Researcher: The target is antibiotic biosynthesis monooxygenase from Microbulbifer: MIYVLIEREIALDLESTYEEAARRLLTNAYQTTGFVDGHTYTEMGNPLRRFTMSRWKSILHWQHWYDSEERRDQMAQLAPMLAHEEKITILEDASTVASGQPRPASVVTG

The starting antibody Fv is: VH: QVQLVQSGAEVKKPGSSVKVSCKASGYTFTKYAIHWVRQAPGQGLEWIGVIGIGLDVAAYNQKFKGRATITADKSTSTAYMELSSLRSEDTAVYYCARLDITASVLTEEDFVWGQGTLVTVSS VL: QIQLTQSPSSLSASVGDRVTITCSASSSVYSVYWYQQKPGKAPKAWIYKTSNLLSGVPSRFSGSGSGTDYTLTISSLQPEDFATYYCQQHYSKPYTFGGGTKVEIK

Structure prediction before any mutation:
Amino acid sequence: MIYVLIEREIALDLESTYEEAARRLLTNAYQTTGFVDGHTYTEMGNPLRRFTMSRWKSILHWQHWYDSEERRDQMAQLAPMLAHEEKITILEDASTVASGQPRPASVVTG
Amino acid sequence: QVQLVQSGAEVKKPGSSVKVSCKASGYTFTKYAIHWVRQAPGQGLEWIGVIGIGLDVAAYNQKFKGRATITADKSTSTAYMELSSLRSEDTAVYYCARLDITASVLTEEDFVWGQGTLVTVSS
Amino acid sequence: QIQLTQSPSSLSASVGDRVTITCSASSSVYSVYWYQQKPGKAPKAWIYKTSNLLSGVPSRFSGSGSGTDYTLTISSLQPEDFATYYCQQHYSKPYTFGGGTKVEIK
């Protein structure tokens, strides 16, 4: 089980258009093998900053989604609305480090 | 085969407007964005803006905001860039380009440029 | 906006020389994109996401860097490498280009 935090900054005056496009992207992720759930947030007092926290069964499931044609098509529509490139942080539960199991390398995209 | 074919060269007077067209073929036009870039004679490349075709959303370099308008016609698979209040320093070759950077592995089809449109602004 | 400063602005080198072009950003970017432009032609993508060669780009080309400092290297210059090379950042709008580096063969 891994967690993927995505941070985005929306360009001025594009919030409602972004919300529509981001909803479609999340809907496609829900249909993806290995996706568990996801939630979106805004920074209090800064509605142009958006955060998505999602859970995935494994890093390999996340990598498959990240490189998928579906994600690529949706991101081509979303990227024009961003002030800058999104930041992706791959997280694991801190307790899983104590299990002694090998951990896959984190995926850093940019 | 992905292609972008632009309208022909134009000669304009200061204070007028120009509208450059960019016809796309060989791919699903609505799934991708189109960028506009210009190059003054003997100078470097300057990014003007981008349009996401599917959602019809444009973003501009602040330098051109208020003078540049980027649009698209989905029925003809054609993007447009209009520049108003022309000055002599707007003399340049104007390019449209499909510049897709969203996947980890990219190909030449992700970086396709039109042939360019020379716009000359002179009195 | 992020400024990209390329160095040198021009250079003249012999066939077989090692050539290095730098691209320095005014603030951190994740990667840069390199374009080759020959006179009278549109720019052509050459290296994407700092170090990945496009198909058909000769293996004598390489890209590297991180943060603010990026390079394009030609390990053994060939006559067909005469062109102007531009870096571009796609991190933050406006997606600025470097000023270009003109490479001339002696």

Modeller: Every structure and outcome here is a computed prediction, with no experimental measurement behind it.

Researcher: Numbering sequentially along each chain, take light-chain K93Y in CDR-L3. Lys93 rests against target Pro80, hydrogen-bonds to the backbone of Ala79 and Leu82, and pairs backbone to backbone with Ala83. How does the mutant stack up against the starting sequence on predicted binding?

Modeller: Far behind it, so Lys93 stays. The mutant cannot be placed on the target with confidence, which leaves its contacts unknown. A rigid aromatic ring probably cannot replace a flexible lysine, whose amino group suits exposed backbone carbonyls.

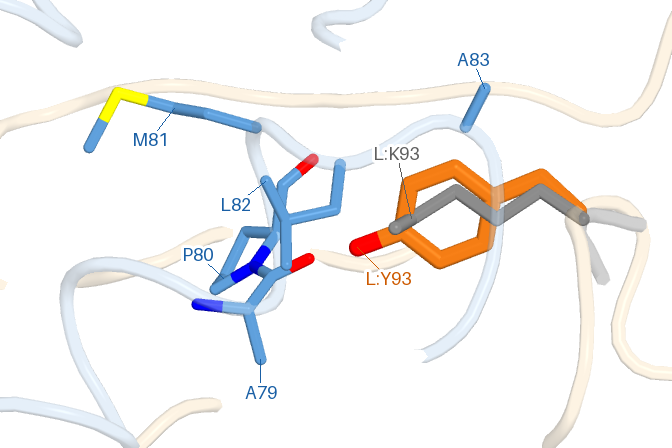
Light-chain K93Y is laid onto the starting pose beside target Ala79 to Ala83, with the old side chain gray, the new one orange and target residues blue. Dashes in these pictures mark polar contacts in a single prediction; the text goes by what most predictions agree on, which may be fewer bonds.

Researcher: Light-chain Tyr30, in CDR-L1, has no consistent contact with the target. Is predicted binding worse or better with Y30R?

Modeller: Much better, and this mutant becomes the parent sequence. Arg30 forms a salt bridge with target Glu85 and a hydrogen bond to the backbone of Glu86. The gain likely comes from giving this acidic loop a well-placed polar partner.

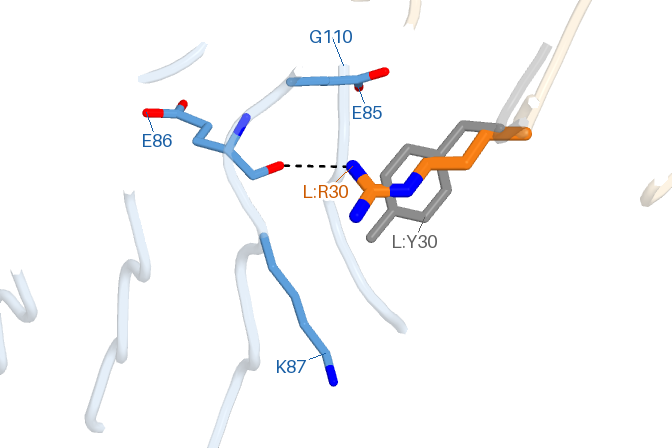
Light-chain Y30R is shown with target Glu85, Glu86 and Lys87.

Researcher: Light-chain Tyr91, in CDR-L3, lies against target His84 and Glu85, and its backbone hydrogen-bonds to that of Glu85. Is the Y91A mutant expected to bind more strongly?

Modeller: No, about as well, and Tyr91 is kept. Ala91 loses the ring's packing but preserves the backbone bond, while light-chain Ser92 gains a hydrogen bond to target His84. Either the ring contributes little or the new bond compensates.

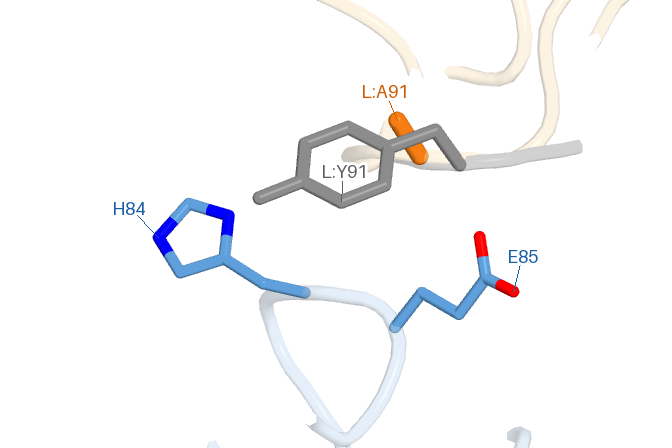
Light-chain Y91A is shown with target His84 and Glu85.

Researcher: Heavy-chain Val50, in CDR-H2, only grazes target Pro80. Evaluate V50K: better binder, worse binder, or equivalent?

Modeller: A worse binder in the prediction, so Val50 stays. Lys50 makes fuller contact with Pro80, but its neighbours rearrange: heavy-chain Val57 trades target Leu14 for Pro80, and light-chain Lys93 switches from packing against Pro80 to bonding with its backbone. Sheltering a charge beside a nonpolar ring may cost more than the contact returns.

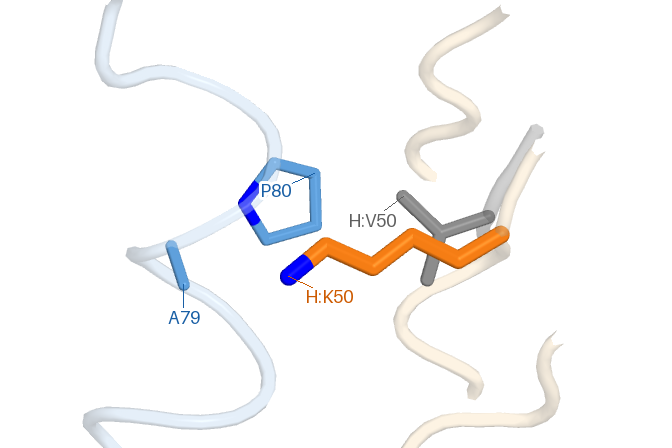
Heavy-chain V50K is shown with target Ala79 and Pro80.

Researcher: Heavy-chain Leu55, also in CDR-H2, meets target Gln77 through packing and a backbone hydrogen bond. How does L55I compare with the parent sequence?

Modeller: It falls behind on predicted binding and is set aside. Ile55 keeps both interactions and also reaches target Met81, so the contacts do not explain the loss. Branching nearer the backbone may fit this loop less comfortably.

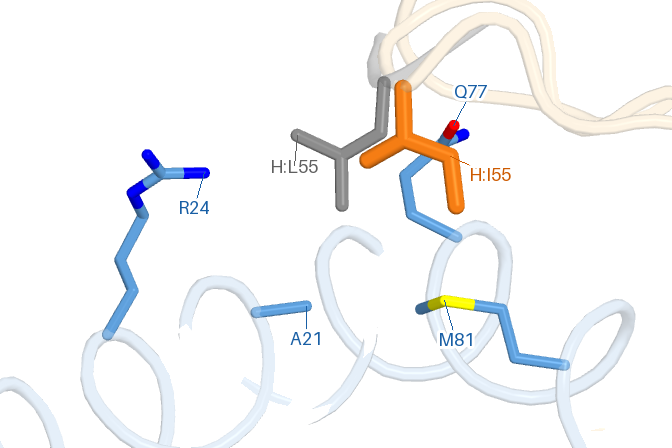
Heavy-chain L55I is shown with target Ala21, Arg24, Gln77 and Met81.

Researcher: In CDR-H3, heavy-chain Ser104 hydrogen-bonds to target Asp67. Does S104T make binding worse or better?

Modeller: Neither; predicted binding is unchanged, and Ser104 remains. Threonine offers a hydroxyl too and keeps the bond to Asp67. Its extra methyl group appears to be tolerated without adding anything.

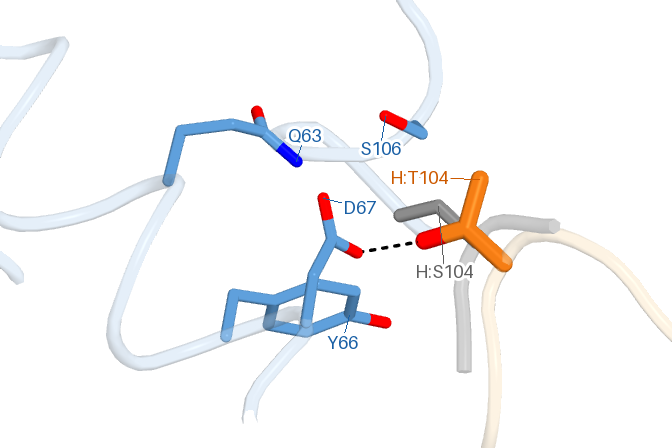
Heavy-chain S104T is shown with target Gln63, Tyr66 and Asp67.

Researcher: Light-chain His90, in CDR-L3, makes only glancing contact with target Glu85. Is the H90F mutant a stronger binder?

Modeller: Yes, it is predicted to be stronger, and Phe90 joins the parent sequence. Contact with Glu85 stays marginal, and heavy-chain Val57 loses its packing against target Leu14, so the interface offers no clear explanation. Phenylalanine might support the loop from within the antibody.

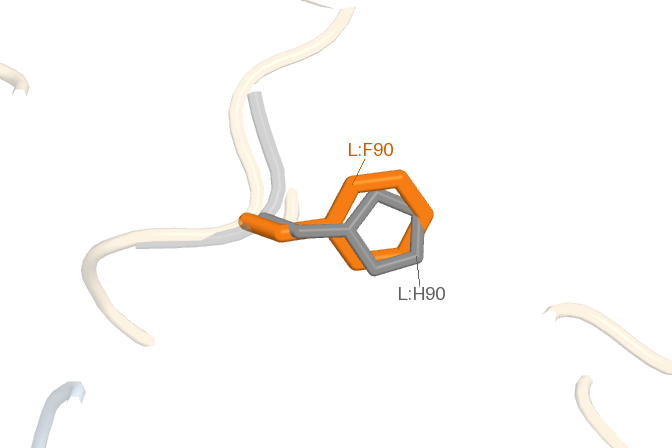
Light-chain H90F is shown with no target residue close enough to be drawn.

Researcher: Light-chain Y91S removes the ring that lies against target His84 and Glu85, at the position whose backbone bonds to Glu85. Is this binder better, worse or equivalent?

Modeller: Equivalent, as modelled, so Tyr91 stays. As with alanine, the backbone bond survives and light-chain Ser92 picks up target His84. Two small replacements now suggest that this position works through its backbone and does not need a ring.

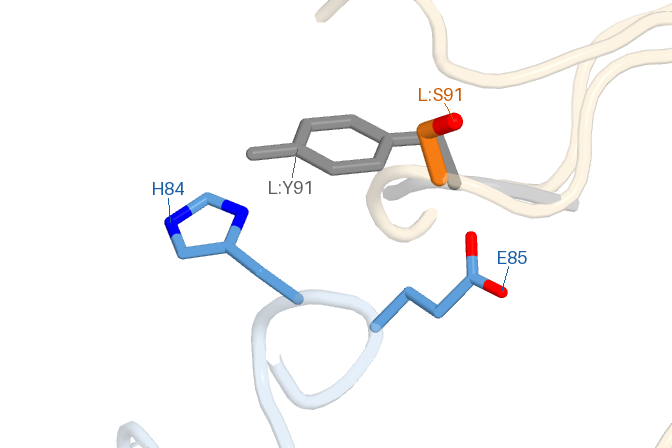
Light-chain Y91S is shown with target His84 and Glu85.

Researcher: Heavy-chain Thr102, in CDR-H3, sits against target Met75 and makes a backbone hydrogen bond to Tyr66. Where does T102R stand against the parent sequence?

Modeller: Far behind on predicted binding, so it is dropped. Arg102 touches target Arg72, Met75 and Ala76, bonds through its backbone to Arg71, and hydrogen-bonds to the backbone of Arg72. Those contacts bring a positive charge beside two target arginines, and repulsion or the cost of shedding water probably outweighs them.

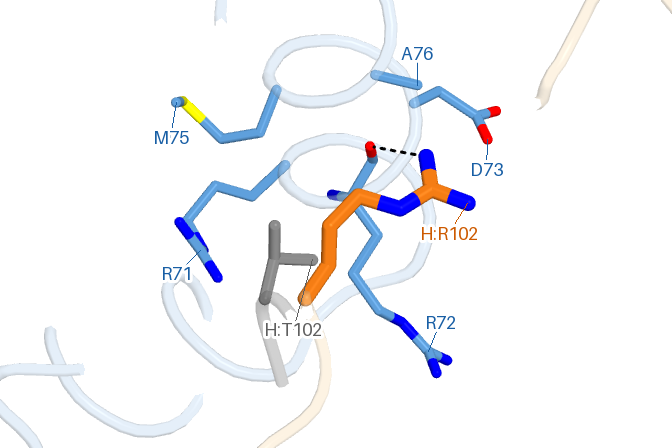
Heavy-chain T102R is shown with target Arg71, Arg72, Met75 and Ala76.

Researcher: Heavy-chain Ile53, in CDR-H2, hydrogen-bonds through its backbone to target Gln77. Is binding worse or better with I53T?

Modeller: Neither, according to the prediction, and Ile53 is retained. Thr53 makes the same bond, and heavy-chain Val57 regains target Leu14. Since the contact uses the backbone, side-chain polarity seems to matter little here.

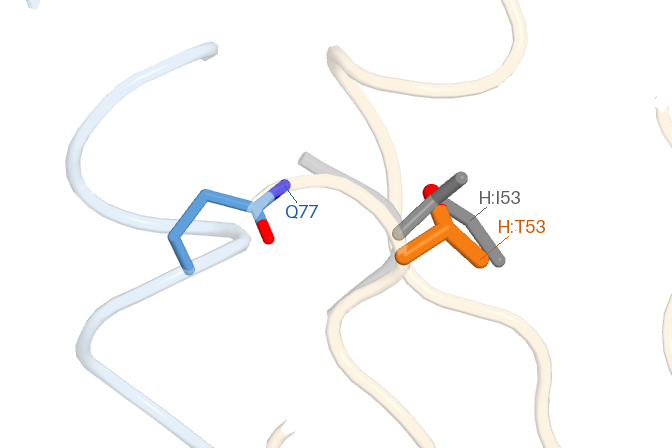
Heavy-chain I53T is shown with target Gln77.

Researcher: Return to heavy-chain Thr102, with its packing against target Met75 and backbone bond to Tyr66. Does T102I give a stronger binder?

Modeller: Yes, computed binding is stronger, and the change is carried forward. Ile102 lies across target Arg72, Met75 and Ala76 with a backbone bond to Arg71, while heavy-chain Lys31 gains a backbone bond to target Arg72. Isoleucine covers the same helical patch as arginine did, so doing it without a charge is the likely advantage. Both mutants lose heavy-chain Ser104's backbone bond to target Asp67 and light-chain Arg30's contact with target Lys87, so those losses cannot explain their different outcomes.

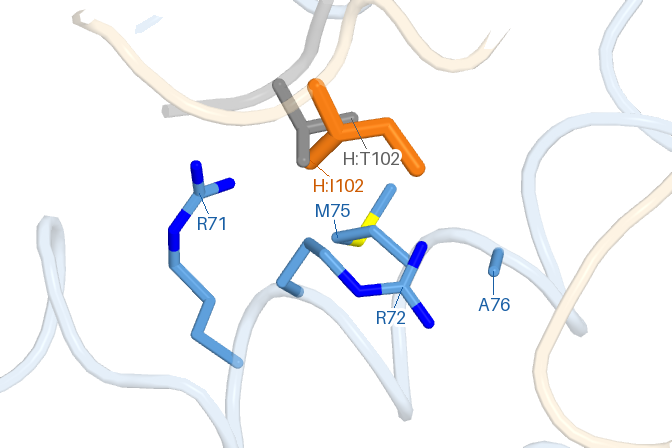
Heavy-chain T102I is shown with target Arg71, Arg72, Met75 and Ala76.

Researcher: Light-chain Arg30 now rests against target Glu85, forms a salt bridge with it and bonds to the Glu86 backbone. Evaluate the reversal, R30Y: better, worse or equivalent?

Modeller: A worse binder by prediction, so Arg30 stays. Tyr30 touches Glu85 but makes neither polar interaction, and heavy-chain Ile102 loses its backbone bond to target Arg71. Tyrosine's hydroxyl apparently is not positioned to engage the acidic loop.

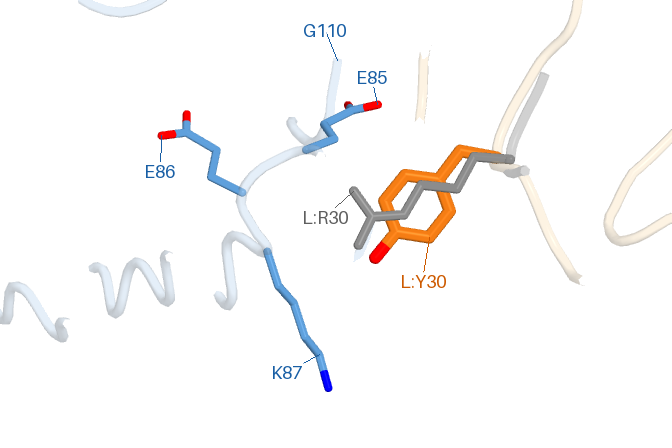
Light-chain R30Y is shown with target Glu85, Glu86 and Lys87.

Researcher: Heavy-chain Gly52, in CDR-H2, just brushes target Pro80. How does G52A stack up against the parent sequence?

Modeller: Roughly level in predicted binding, and glycine is kept. Ala52 settles against target Gln77 and Pro80. Heavy-chain Tyr32 adds a backbone bond to Gln77, and heavy-chain Val50 packs against Pro80. There seems to be room for a methyl group, though the added contacts bring no clear benefit.

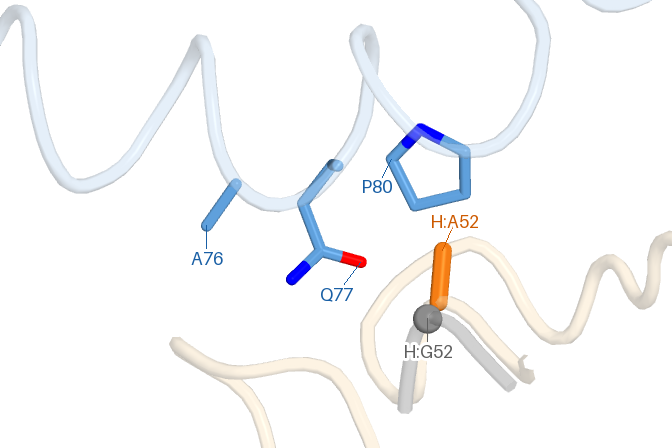
Heavy-chain G52A is shown with target Ala76, Gln77 and Pro80.

Researcher: Light-chain R30S replaces the arginine that pairs with target Glu85 and reaches the Glu86 backbone. Is this mutant a stronger binder?

Modeller: No, it is expected to bind about as well, and the parent sequence keeps Arg30. Ser30 hydrogen-bonds to Glu85, while the Glu86 bond and light-chain Tyr91's packing against target His84 disappear. This suggests that a direct polar bond to Glu85 can suffice without a positive charge.

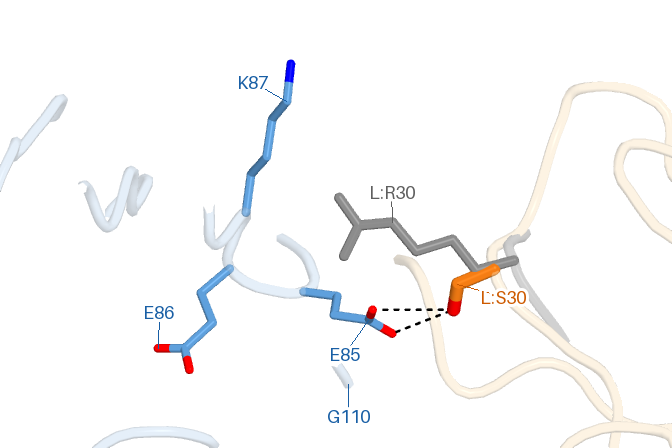
Light-chain R30S is shown with target Glu85, Glu86 and Lys87.

Researcher: Light-chain Lys93 still lies against target Pro80 and bonds to the backbone of Ala79, Leu82 and Ala83. Is binding worse or better with K93D?

Modeller: Much worse in the prediction, so Lys93 remains. Asp93 loses those interactions and only skims Leu82 and Ala83. Heavy-chain Val57 also loses target Met81, and heavy-chain Ile102 its bond to target Arg71. Aspartate is short and cannot donate side-chain hydrogen bonds to carbonyls. Together with tyrosine, it points to a need for lysine's reach and amino group.

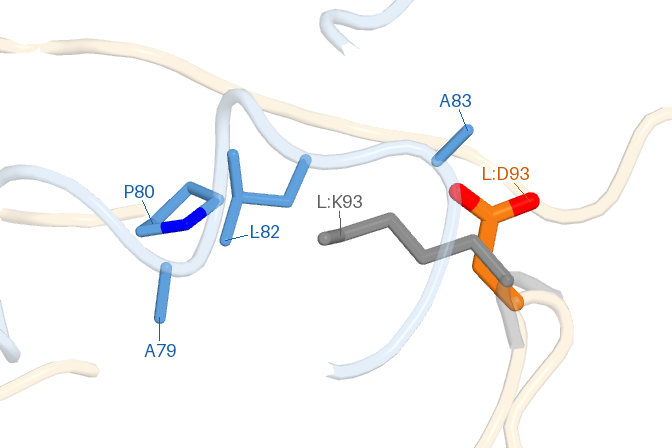
Light-chain K93D is shown with target Ala79, Pro80, Leu82 and Ala83.

Researcher: Light-chain R30I puts a nonpolar side chain where arginine bonds to target Glu85 and Glu86. Is that a better, worse or equivalent binder?

Modeller: Worse, as computed, and Arg30 is retained. Ile30 touches Glu85 without bonding to it, as tyrosine did. Arginine and serine both bond to that carboxylate, which likely explains why they fare better.

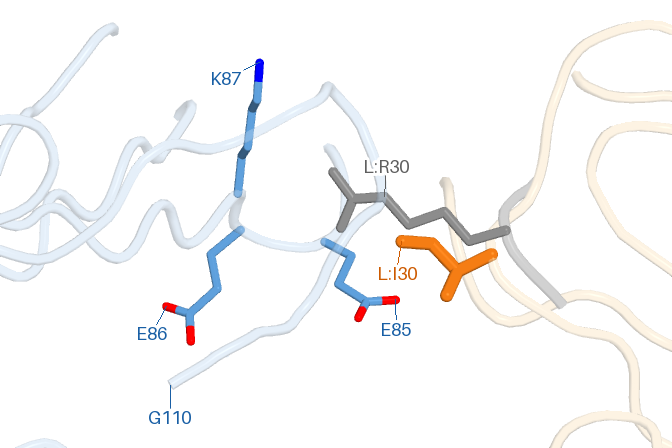
Light-chain R30I is shown with target Glu85, Glu86 and Lys87.

Researcher: Heavy-chain Asp100, in CDR-H3, lies against target Arg72 and forms a salt bridge with it. How does D100Y compare with the parent sequence?

Modeller: It trails in predicted binding, so Asp100 stays. Tyr100 contacts target Arg72 and Ala76, and heavy-chain Asp110 takes up a salt bridge with Arg72. Heavy-chain Ile102 exchanges its contacts with target Arg71 and Arg72 for Tyr66. Heavy-chain Ser104 regains its backbone bond to target Asp67, while heavy-chain Lys31 loses its own to Arg72. This rearrangement apparently fails to make up for the original charge pair.

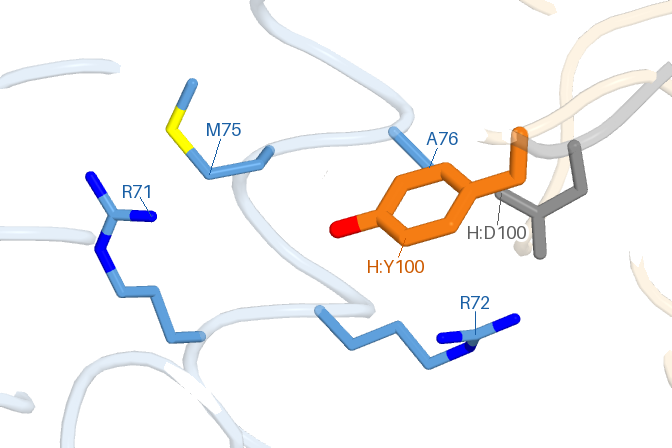
Heavy-chain D100Y is shown with target Arg71, Arg72, Met75 and Ala76.

Researcher: Heavy-chain Ile102 covers target Arg72, Met75 and Ala76 and has a backbone bond to Arg71. Is the I102E mutant a stronger binder?

Modeller: No, it is predicted to be weaker, and Ile102 stays. Glu102 keeps the Arg71 bond and the packing against Arg72 and Met75, but loses Ala76 and forms no salt bridge. Heavy-chain Lys31 also loses its bond to Arg72. Despite the nearby arginines, this spot seems to prefer a nonpolar side chain.

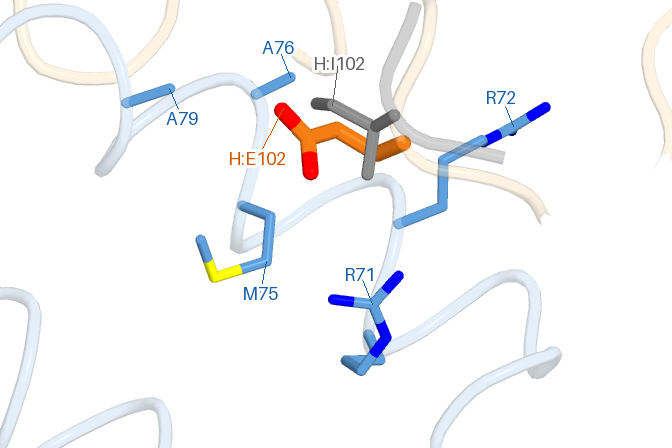
Heavy-chain I102E is shown with target Arg71, Arg72, Met75 and Ala76.

Researcher: Which sequence comes out best overall?

Modeller: The one carrying light-chain Y30R+H90F and heavy-chain T102I, which has a confidently modelled interface and is predicted to bind far better than the start: VH: QVQLVQSGAEVKKPGSSVKVSCKASGYTFTKYAIHWVRQAPGQGLEWIGVIGIGLDVAAYNQKFKGRATITADKSTSTAYMELSSLRSEDTAVYYCARLDIIASVLTEEDFVWGQGTLVTVSS VL: QIQLTQSPSSLSASVGDRVTITCSASSSVRSVYWYQQKPGKAPKAWIYKTSNLLSGVPSRFSGSGSGTDYTLTISSLQPEDFATYYCQQFYSKPYTFGGGTKVEIK

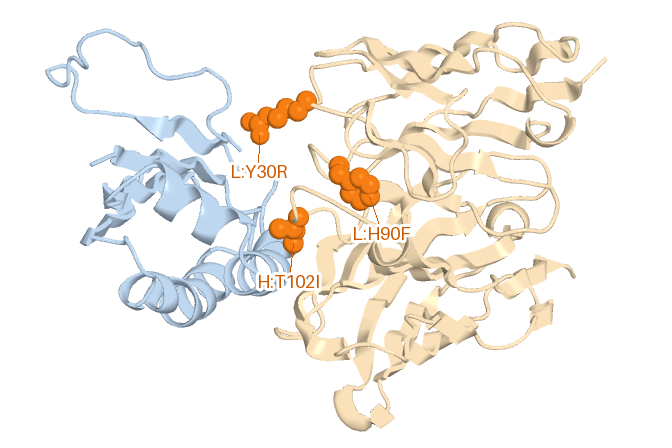
The final complex is shown with the target pale blue, the antibody pale orange and the side chains that differ from the start as orange spheres.

Researcher: What does this target want from a binder?

Modeller: Along target Ala79 to Glu86, the predictions favor well-placed hydrogen-bond donors: lysine at light-chain 93 for the exposed backbone, and arginine or serine at light-chain 30 for Glu85. Light-chain 91 supplies a backbone bond and tolerates small side chains. Phenylalanine is preferred to histidine at light-chain 90, for reasons the contacts leave open.

On the helical stretch from target Arg71 to Gln77, they favor aspartate at heavy-chain 100 to pair with Arg72, and nonpolar isoleucine at heavy-chain 102 to cover Met75 and Ala76. CDR-H2 holds target Gln77 largely through backbone bonds, with leucine preferred to isoleucine at heavy-chain 55. Heavy-chain G52A, I53T and S104T make little difference.

The predictions disfavor tyrosine or aspartate at light-chain 93, tyrosine or isoleucine at light-chain 30, lysine at heavy-chain 50, tyrosine at heavy-chain 100, and either charge at heavy-chain 102. Several of these add contacts and still fare worse, so the predictions favor matching each side chain's chemistry to its patch over simply touching more of the target.